A tyrosine on one of the target's helices is the most distinctive feature of this site: an aromatic ring with a polar hydroxyl, lying between a greasy patch and a cluster of charged residues. The target is a UspA domain-containing protein from Spirochaetota, and the binder is a minibinder of 80 residues. Every structure and every change in binding described here is the output of a computational model judging predicted interfaces; none has been measured.

The target sequence is: MIKPIFQKVLILMNGSESSVHAVQYGILMSKLYHCALKAVYVVDTATLKQLTLTKIFVIEESSEYESSLTADGNRYLGYAAELAAAKNVKIETELLHGSIWGETIRAADEFGANLILLGGSEKGEHGDSSMRVSHKRIFENAGCSVLYVKEKQVEQLYKLV

The starting binder sequence is: DDEEEEEEEEKEENRERAERILERFEKFLERIGKISGDEAAKVLSKIFDIEDVSEDFVEDIIEAFPDFVSHFLKRLLEKQ

Backbone model:
């Protein structure tokens, strides 16, 4: 017997519209293939540490920004959970701290993910430069398949199911 | 009237904080702009007090820092 190649799917959120489309894509996959979903958001404390070490930020500024990013992450993960619940799809969520690409790969390994979904499109996306680097690093170093969700129709399909 | 004064003081304080961050960032950019190639890795290793700084890491810092700093400054200035 051949095992399904999409059993567990990890989704990296960053608050962008494209990352919301990645969540919607994962929900559609769960409806079709009954795969398990987990959404993660990474508070980039690795970059905050570098900004403090280079004295661009003082520690208080790094702490304040980390708190702001933590609040954003919880809000985005809450939205992912709402999107899944609206379609009767279960989704795990986790807020992580560290390097975006390193924590994403570690979380995928711990979850046992067969697929990582990234939001992104070459057309019309001007994503954060650090996020673009993180996506490249995930693509190069992940222990499972990685998929960029570029489909513009994902939101329409999500609404129909 | 006391609430209005507190809001103006917070806005001014946040502007001053943003200016200090920008000044520190400009100093960092001037320091890095004088250094290129293999020497940049050595300087950043010394600044970060770490043993192994690659040229890929240097590229990530240079590309990521402007966006990260800009994002925080925007949030700081928009909280008012």
């Amino acid at each position: 017997m051949i095992k399904p190649i999409f059993q567990k799917v990890l989704i990296l959120m960053n608050g962008s519209e494209s990352s919301v489309h990645a969540v919607q894509y994962g929900i559609l996959m769960s409806k079709l293939y009954h795969c398990a979903l987990k959404a993660v958001y990474v508070v980039d404390t690795a970059t905050l540490k570098q900004l403090t070490l280079t004295k661009i930020f003082v520690i208080e500024e790094s702490s304040e920004y980390e708190s702001s990013l933590t609040a954003d992450g919880n809000r985005y993960l809450g939205y992912a959970a709402e999107l899944a619940a609206a379609k009767n799809v279960k989704i795990e969520t986790e807020l992580l701290h560290g390097s975006i690409w390193g924590e994403t790969i570690r979380a995928a390994d711990e979850f046992g993910a067969n697929l990582i979904l990234l939001g992104g499109s070459e057309k019309g996306e001007h994503g954060d430069s650090s996020m673009r680097v993180s996506h490249k690093r995930i693509f190069e170093n992940a222990g499972c398949s990685v998929l960029y969700v570029k489909e513009k129709q994902v939101e329409q399909l999500y609404k129909l199911v | 009237d006391d609430e209005e004064e507190e809001e103006e003081e917070e806005k001014e304080e946040n502007r001053e904080r943003a200016e200090r961050i920008l000044e520190r960032f400009e100093k960092f950019l001037e320091r890095i702009g004088k250094i290129s190639g293999d020497e940049a890795a050595k300087v950043l290793s010394k600044i970060f007090d770490i043993e192994d700084v690659s040229e890929d890491f240097v590229e990530d810092i240079i590309e990521a820092f402007p966006d990260f700093v800009s994002h925080f400054l925007k949030r700081l200035l928009e909280k008012q």

The tyrosine is target Y65. In the starting model, binder residues F68, H71 and F72, all on helix 3, pack against it, and H71 also hydrogen-bonds to it. Binder helix 1 lies along target residues T54 to E64, with I21 on F57 and E61, F25 and F28 on I56, and R17 and R24 in salt bridges with E64 and E61. Binder helix 2 is a smaller contributor, placing I47 and F48 near target Q50, L53 and T54. Helix 3 also reaches a second edge of the target, where D67 meets S129 and D60 pairs with R137.

The first mutant carries D38A/I47Q, both on helix 2. Affinity class for D38A/I47Q, as predicted: improved. Residue 38 has no steady contact with the target before or after. At 47, isoleucine packs on target T54, whereas glutamine rests only lightly on L53 and T54. Elsewhere, binder F68 gains a contact with S130. These small changes do not clearly explain the gain, and the two substitutions are not separated. Both are carried forward in the working design.

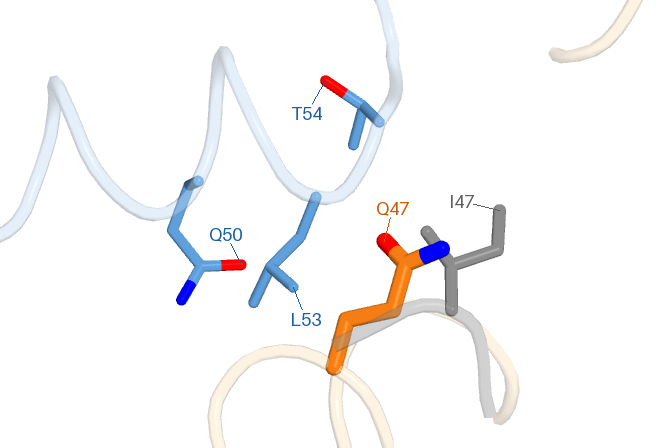
Close-up of I47Q, with the old side chain in gray, the new one in orange and target residues Q50, L53 and T54 in blue. In every panel, a dashed line is a polar contact in that particular model; the text follows the consensus of the predictions, so the two can differ.

The next mutant is D67N/F68D, on adjacent positions of helix 3. With D67N/F68D applied, binding to the target is presumably much reduced. In the working design, D67 hydrogen-bonds to S129 and F68 packs among target D44, T47, L51, Y65 and S130. For the mutant, the model no longer finds an interface it can trust, so no new contacts can be read. A plausible inference is that a negative charge at 68 suits neither the greasy L51 nor the acidic D44, though the pair leaves the share of D67N open. The working design stays as it is.

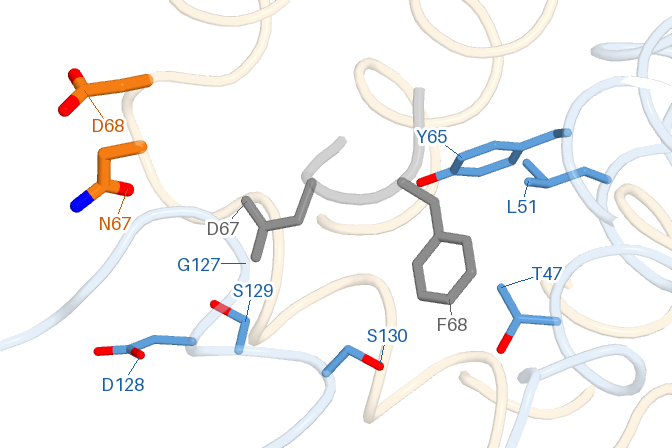
Close-up of D67N and F68D near target residues T47, L51, Y65, G127, D128, S129 and S130.

R31K/D60S follows, with one substitution on helix 1 and one on helix 3. Incorporating R31K/D60S is predicted to reduce affinity. R31 makes only a slight contact with target T54, and lysine makes none that is steady. D60 packs on V133, and the shorter, uncharged serine just grazes it. The pose also shifts: binder D56 picks up V133 and a salt bridge with R137, while binder F65 loses T47, Q50 and L51. The loss of that aromatic packing probably matters, but neither substitution can be blamed alone. The mutant is set aside.

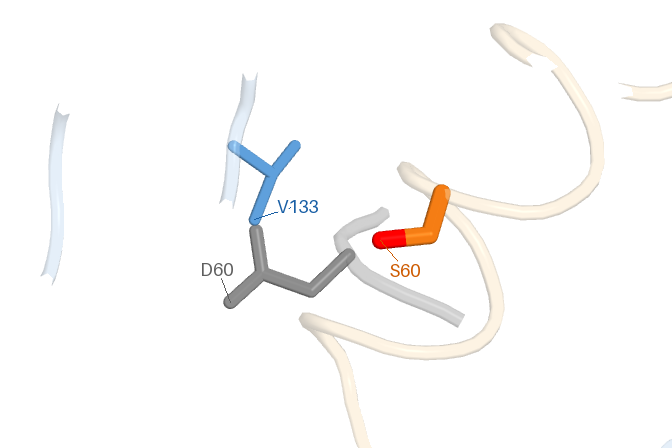
Close-up of D60S beside target residue V133.

F72Y tests the ring that faces the target's tyrosine. What the F72Y variant does to predicted binding, relative to the working design, is essentially nothing. Phenylalanine packs on target F57, E61, E64 and Y65. Tyrosine keeps the ring against F57, E61 and Y65 and adds a hydrogen bond to E64, while binder K79 loses its salt bridge with that same glutamate. One polar contact may simply be traded for another. F72 is retained.

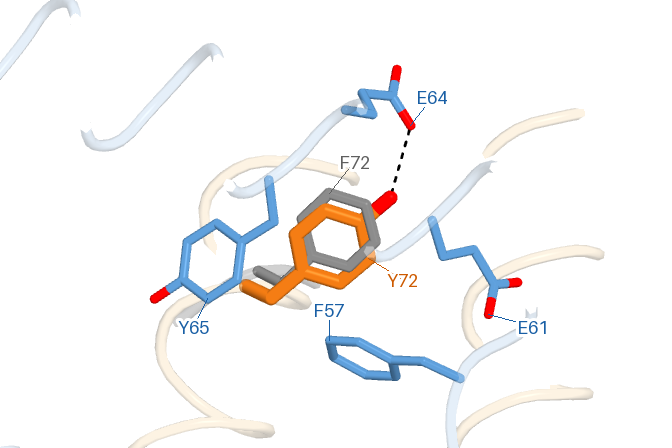
Close-up of F72Y with target residues F57, E61, E64 and Y65.

F28H/F48K replaces two phenylalanines, on helices 1 and 2. Variant F28H/F48K is annotated by the model as strongly affinity-lowering. F28 packs on target T54 and I56, and F48 on Q50; with histidine and lysine in their places, no dependable interface is predicted. Swapping nonpolar rings for more polar side chains plausibly costs greasy packing, notably on I56, but the pair does not show which change does the harm. Neither is kept.

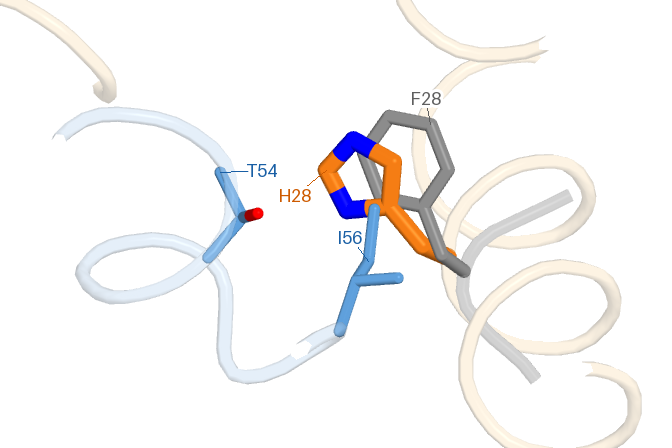
Close-up of F28H with target residues T54 and I56.

I21H is a single substitution on helix 1. Against the target, the I21H form is predicted to perform far worse than the working design. Isoleucine packs on target F57 and E61, and once histidine replaces it the model cannot settle on a reliable interface. The likely reason is the loss of a nonpolar side chain against the F57 ring. I21 stays.

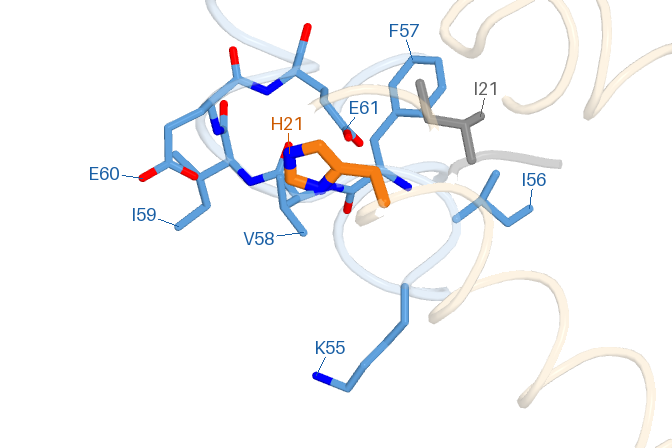
Close-up of I21H near target residues K55, I56, F57, V58, I59, E60 and E61.

F48L returns to helix 2 with a smaller nonpolar side chain. Affinity class for F48L, as predicted: greatly improved. Phenylalanine packs on target Q50, while leucine packs on both Q50 and L53. Binder E63 also gains a contact with V133, and D67 gives up its hydrogen bond to the S129 side chain. Leucine meeting leucine at L53 is a reasonable source of some benefit, though the contacts hardly account for so large a gain. L48 joins the working design.

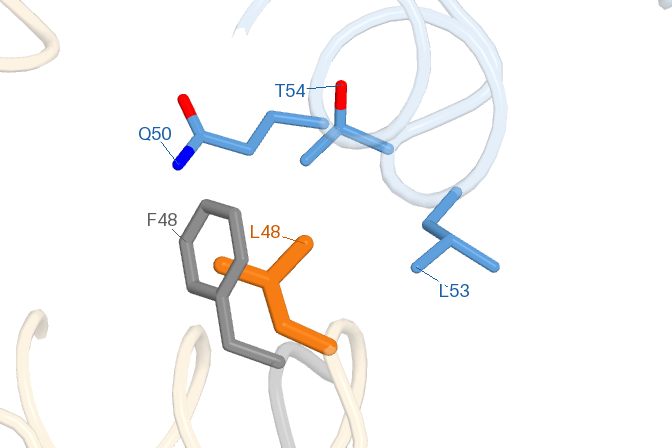
Close-up of F48L with target residues Q50, L53 and T54.

The mutant Q47I/D67Y restores isoleucine on helix 2 and places an aromatic residue on helix 3. With Q47I/D67Y applied, binding to the target is presumably maintained. I47 packs on target L53 and T54, where Q47 packs on T54 alone. D67 hydrogen-bonds to the backbone of S129 and S130; Y67 loses these bonds and packs on D128 and S130, while the backbone of binder E63 now bonds to S129. The gains and losses may offset one another, but the pair cannot show how each substitution fares alone. Q47 and D67 remain.

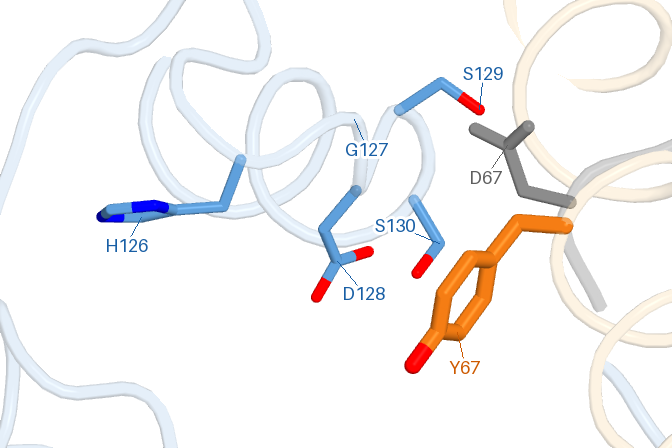
Close-up of D67Y with target residues H126, G127, D128, S129 and S130.

E63N/R75D alters two charged residues of helix 3. Incorporating E63N/R75D is predicted to reduce affinity severely. E63 forms a salt bridge with target R132 and packs on V133; N63 only brushes S129. R75 hydrogen-bonds to S68 and pairs with D72, whereas D75 sits close to D72 with the same charge. Lost attraction at one position and repulsion at the other both fit the result, without showing which dominates. The working design is unchanged.

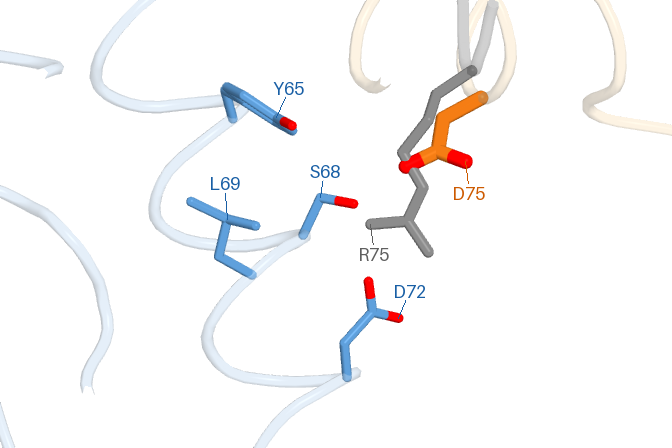
Close-up of R75D with target residues Y65, S68, L69 and D72.

A64N puts a polar side chain at a small position on helix 3. What the A64N variant does to predicted binding, relative to the working design, is reduce it sharply. The local contact actually grows, from a faint touch on target S130 to packing against it. Farther off, R24 loses its hydrogen bond to the backbone of K55, and L48 loses Q50 and L53. The damage appears away from the substitution, and the contacts do not say why. A64 is kept.

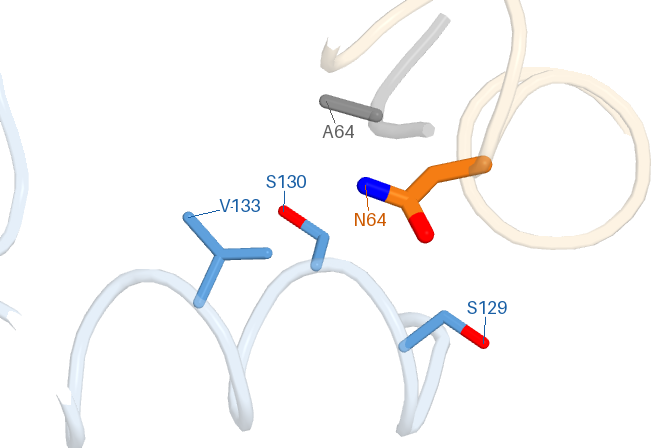
Close-up of A64N with target residues S129, S130 and V133.

A64Q/F72Y tries a longer amide at 64 together with tyrosine at 72. Variant A64Q/F72Y is annotated by the model as affinity-enhancing. Q64 hydrogen-bonds to target T47 and packs on S130 and V133, where A64 barely meets S130. Y72 again packs on F57, E61 and Y65 and bonds to E64. Since F72Y alone is neutral in an earlier background, Q64 is the likelier contributor, but this pair does not prove it. Both substitutions enter the working design.

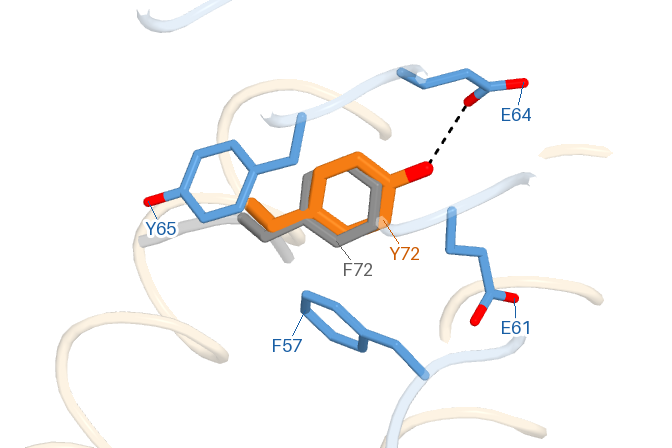
Close-up of F72Y, from the mutant that also carries A64Q, with target residues F57, E61, E64 and Y65.

E55P introduces proline into helix 3. Against the target, the E55P form is predicted to perform far worse than the working design. Neither E55 nor P55 has a steady contact with the target, and the only listed loss is D67's packing on S130. That is too little to explain the drop; proline generally fits poorly within helices, so a disturbed binder fold is a possible cause. E55 stays.

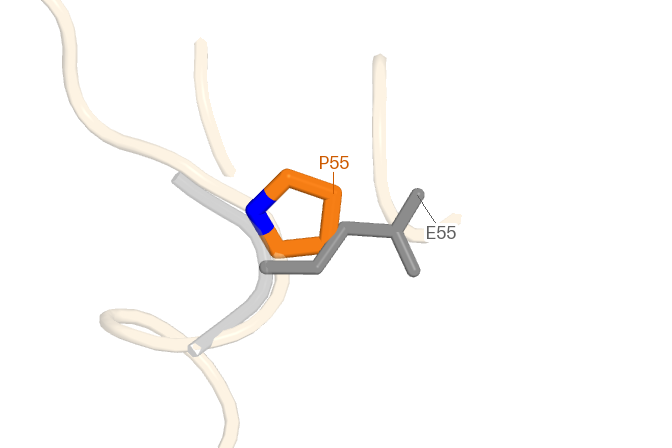
Close-up of E55P, with no target residue near enough to be drawn.

D67G removes the side chain at 67. Affinity class for D67G, as predicted: unaltered. D67 hydrogen-bonds to the backbone of S129 and S130 and packs on S130, but it also lies close to the like-charged D128. G67 has only a slight contact with H126. Relief from repulsion may offset the lost bonds. The working design keeps D67.

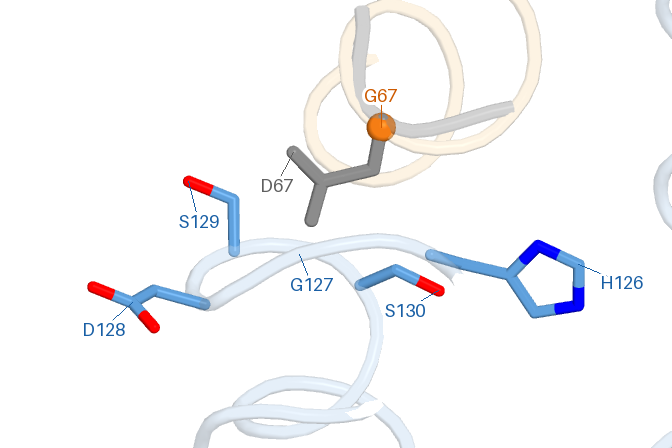
Close-up of D67G with target residues H126, G127, D128, S129 and S130.

F68A trims the ring that packs beside the target's tyrosine. With F68A applied, binding to the target is presumably maintained. F68 packs on D44, T47, L51, Y65 and S130, while A68 lightly touches T47, L51, F57 and Y65. So much lost packing would suggest a penalty, and the contacts do not explain its absence. F68 is retained.

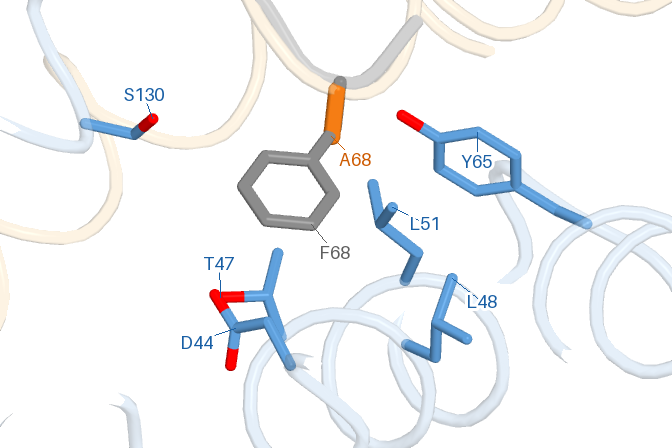
Close-up of F68A with target residues D44, T47, L48, L51, Y65 and S130.

F28L/E63S combines a nonpolar exchange on helix 1 with the loss of a charge on helix 3. Incorporating F28L/E63S is predicted to reduce affinity greatly. L28 still packs on target T54 and I56. S63 loses the salt bridge with R132 and the packing on V133, leaving a backbone hydrogen bond to S129. Binder L48 also moves from Q50 to T54, and D60 loses V133. The lost charge pairing is a plausible cause, but F28L is not cleared. Neither substitution is adopted.

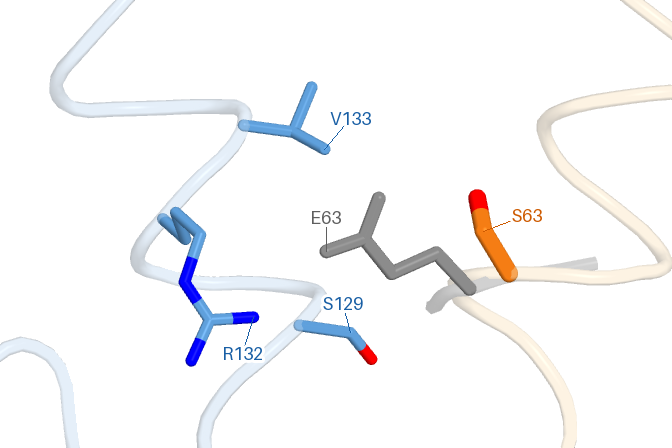
Close-up of E63S with target residues S129, R132 and V133.

The best design overall is therefore the one carrying D38A, I47Q, F48L, A64Q and F72Y, which is predicted to bind far better than the starting binder. Its sequence is: DDEEEEEEEEKEENRERAERILERFEKFLERIGKISGAEAAKVLSKQLDIEDVSEDFVEDIIEQFPDFVSHYLKRLLEKQ

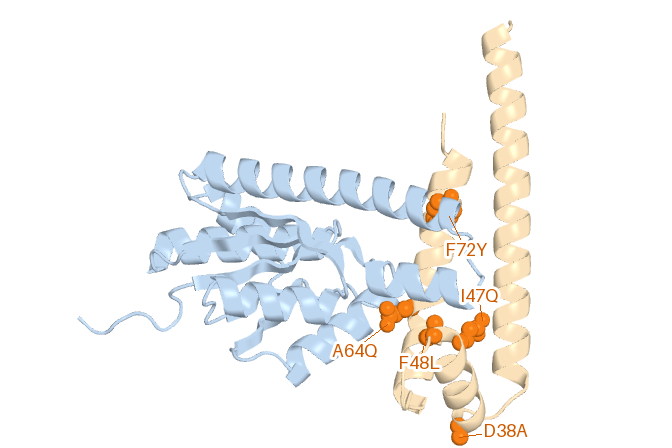
The whole final complex, with the target in pale blue, the binder in pale orange and the side chains that differ from the start as orange spheres.

Taken together, the predictions favor a binder that sets nonpolar side chains against the greasy part of this target and matches its charges at the edges. On helix 1, position 21 calls for a nonpolar residue against F57, and I21H is the clearest warning there. Position 28 sits on T54 and I56 and probably wants an aromatic residue, although both of its mutants carry a second change. On helix 2, leucine is preferred to phenylalanine at 48, while 47 seems to accept either glutamine or isoleucine.

On helix 3, position 64 is sensitive: asparagine is harmful, and glutamine, tested only alongside F72Y, looks favorable. Position 72 needs an aromatic ring against F57 and Y65, as far as these mutants show, and tolerates the tyrosine hydroxyl near E64. An acid at 63 facing R132 and a base at 75 facing D72 appear valuable, though neither is tested alone. Position 67 is permissive, since glycine is neutral there. Position 68 accepts alanine, but an acid near D44 and L51 is best avoided. Proline at 55 is also to be avoided, a reminder that a residue making no contact can still matter to predicted binding.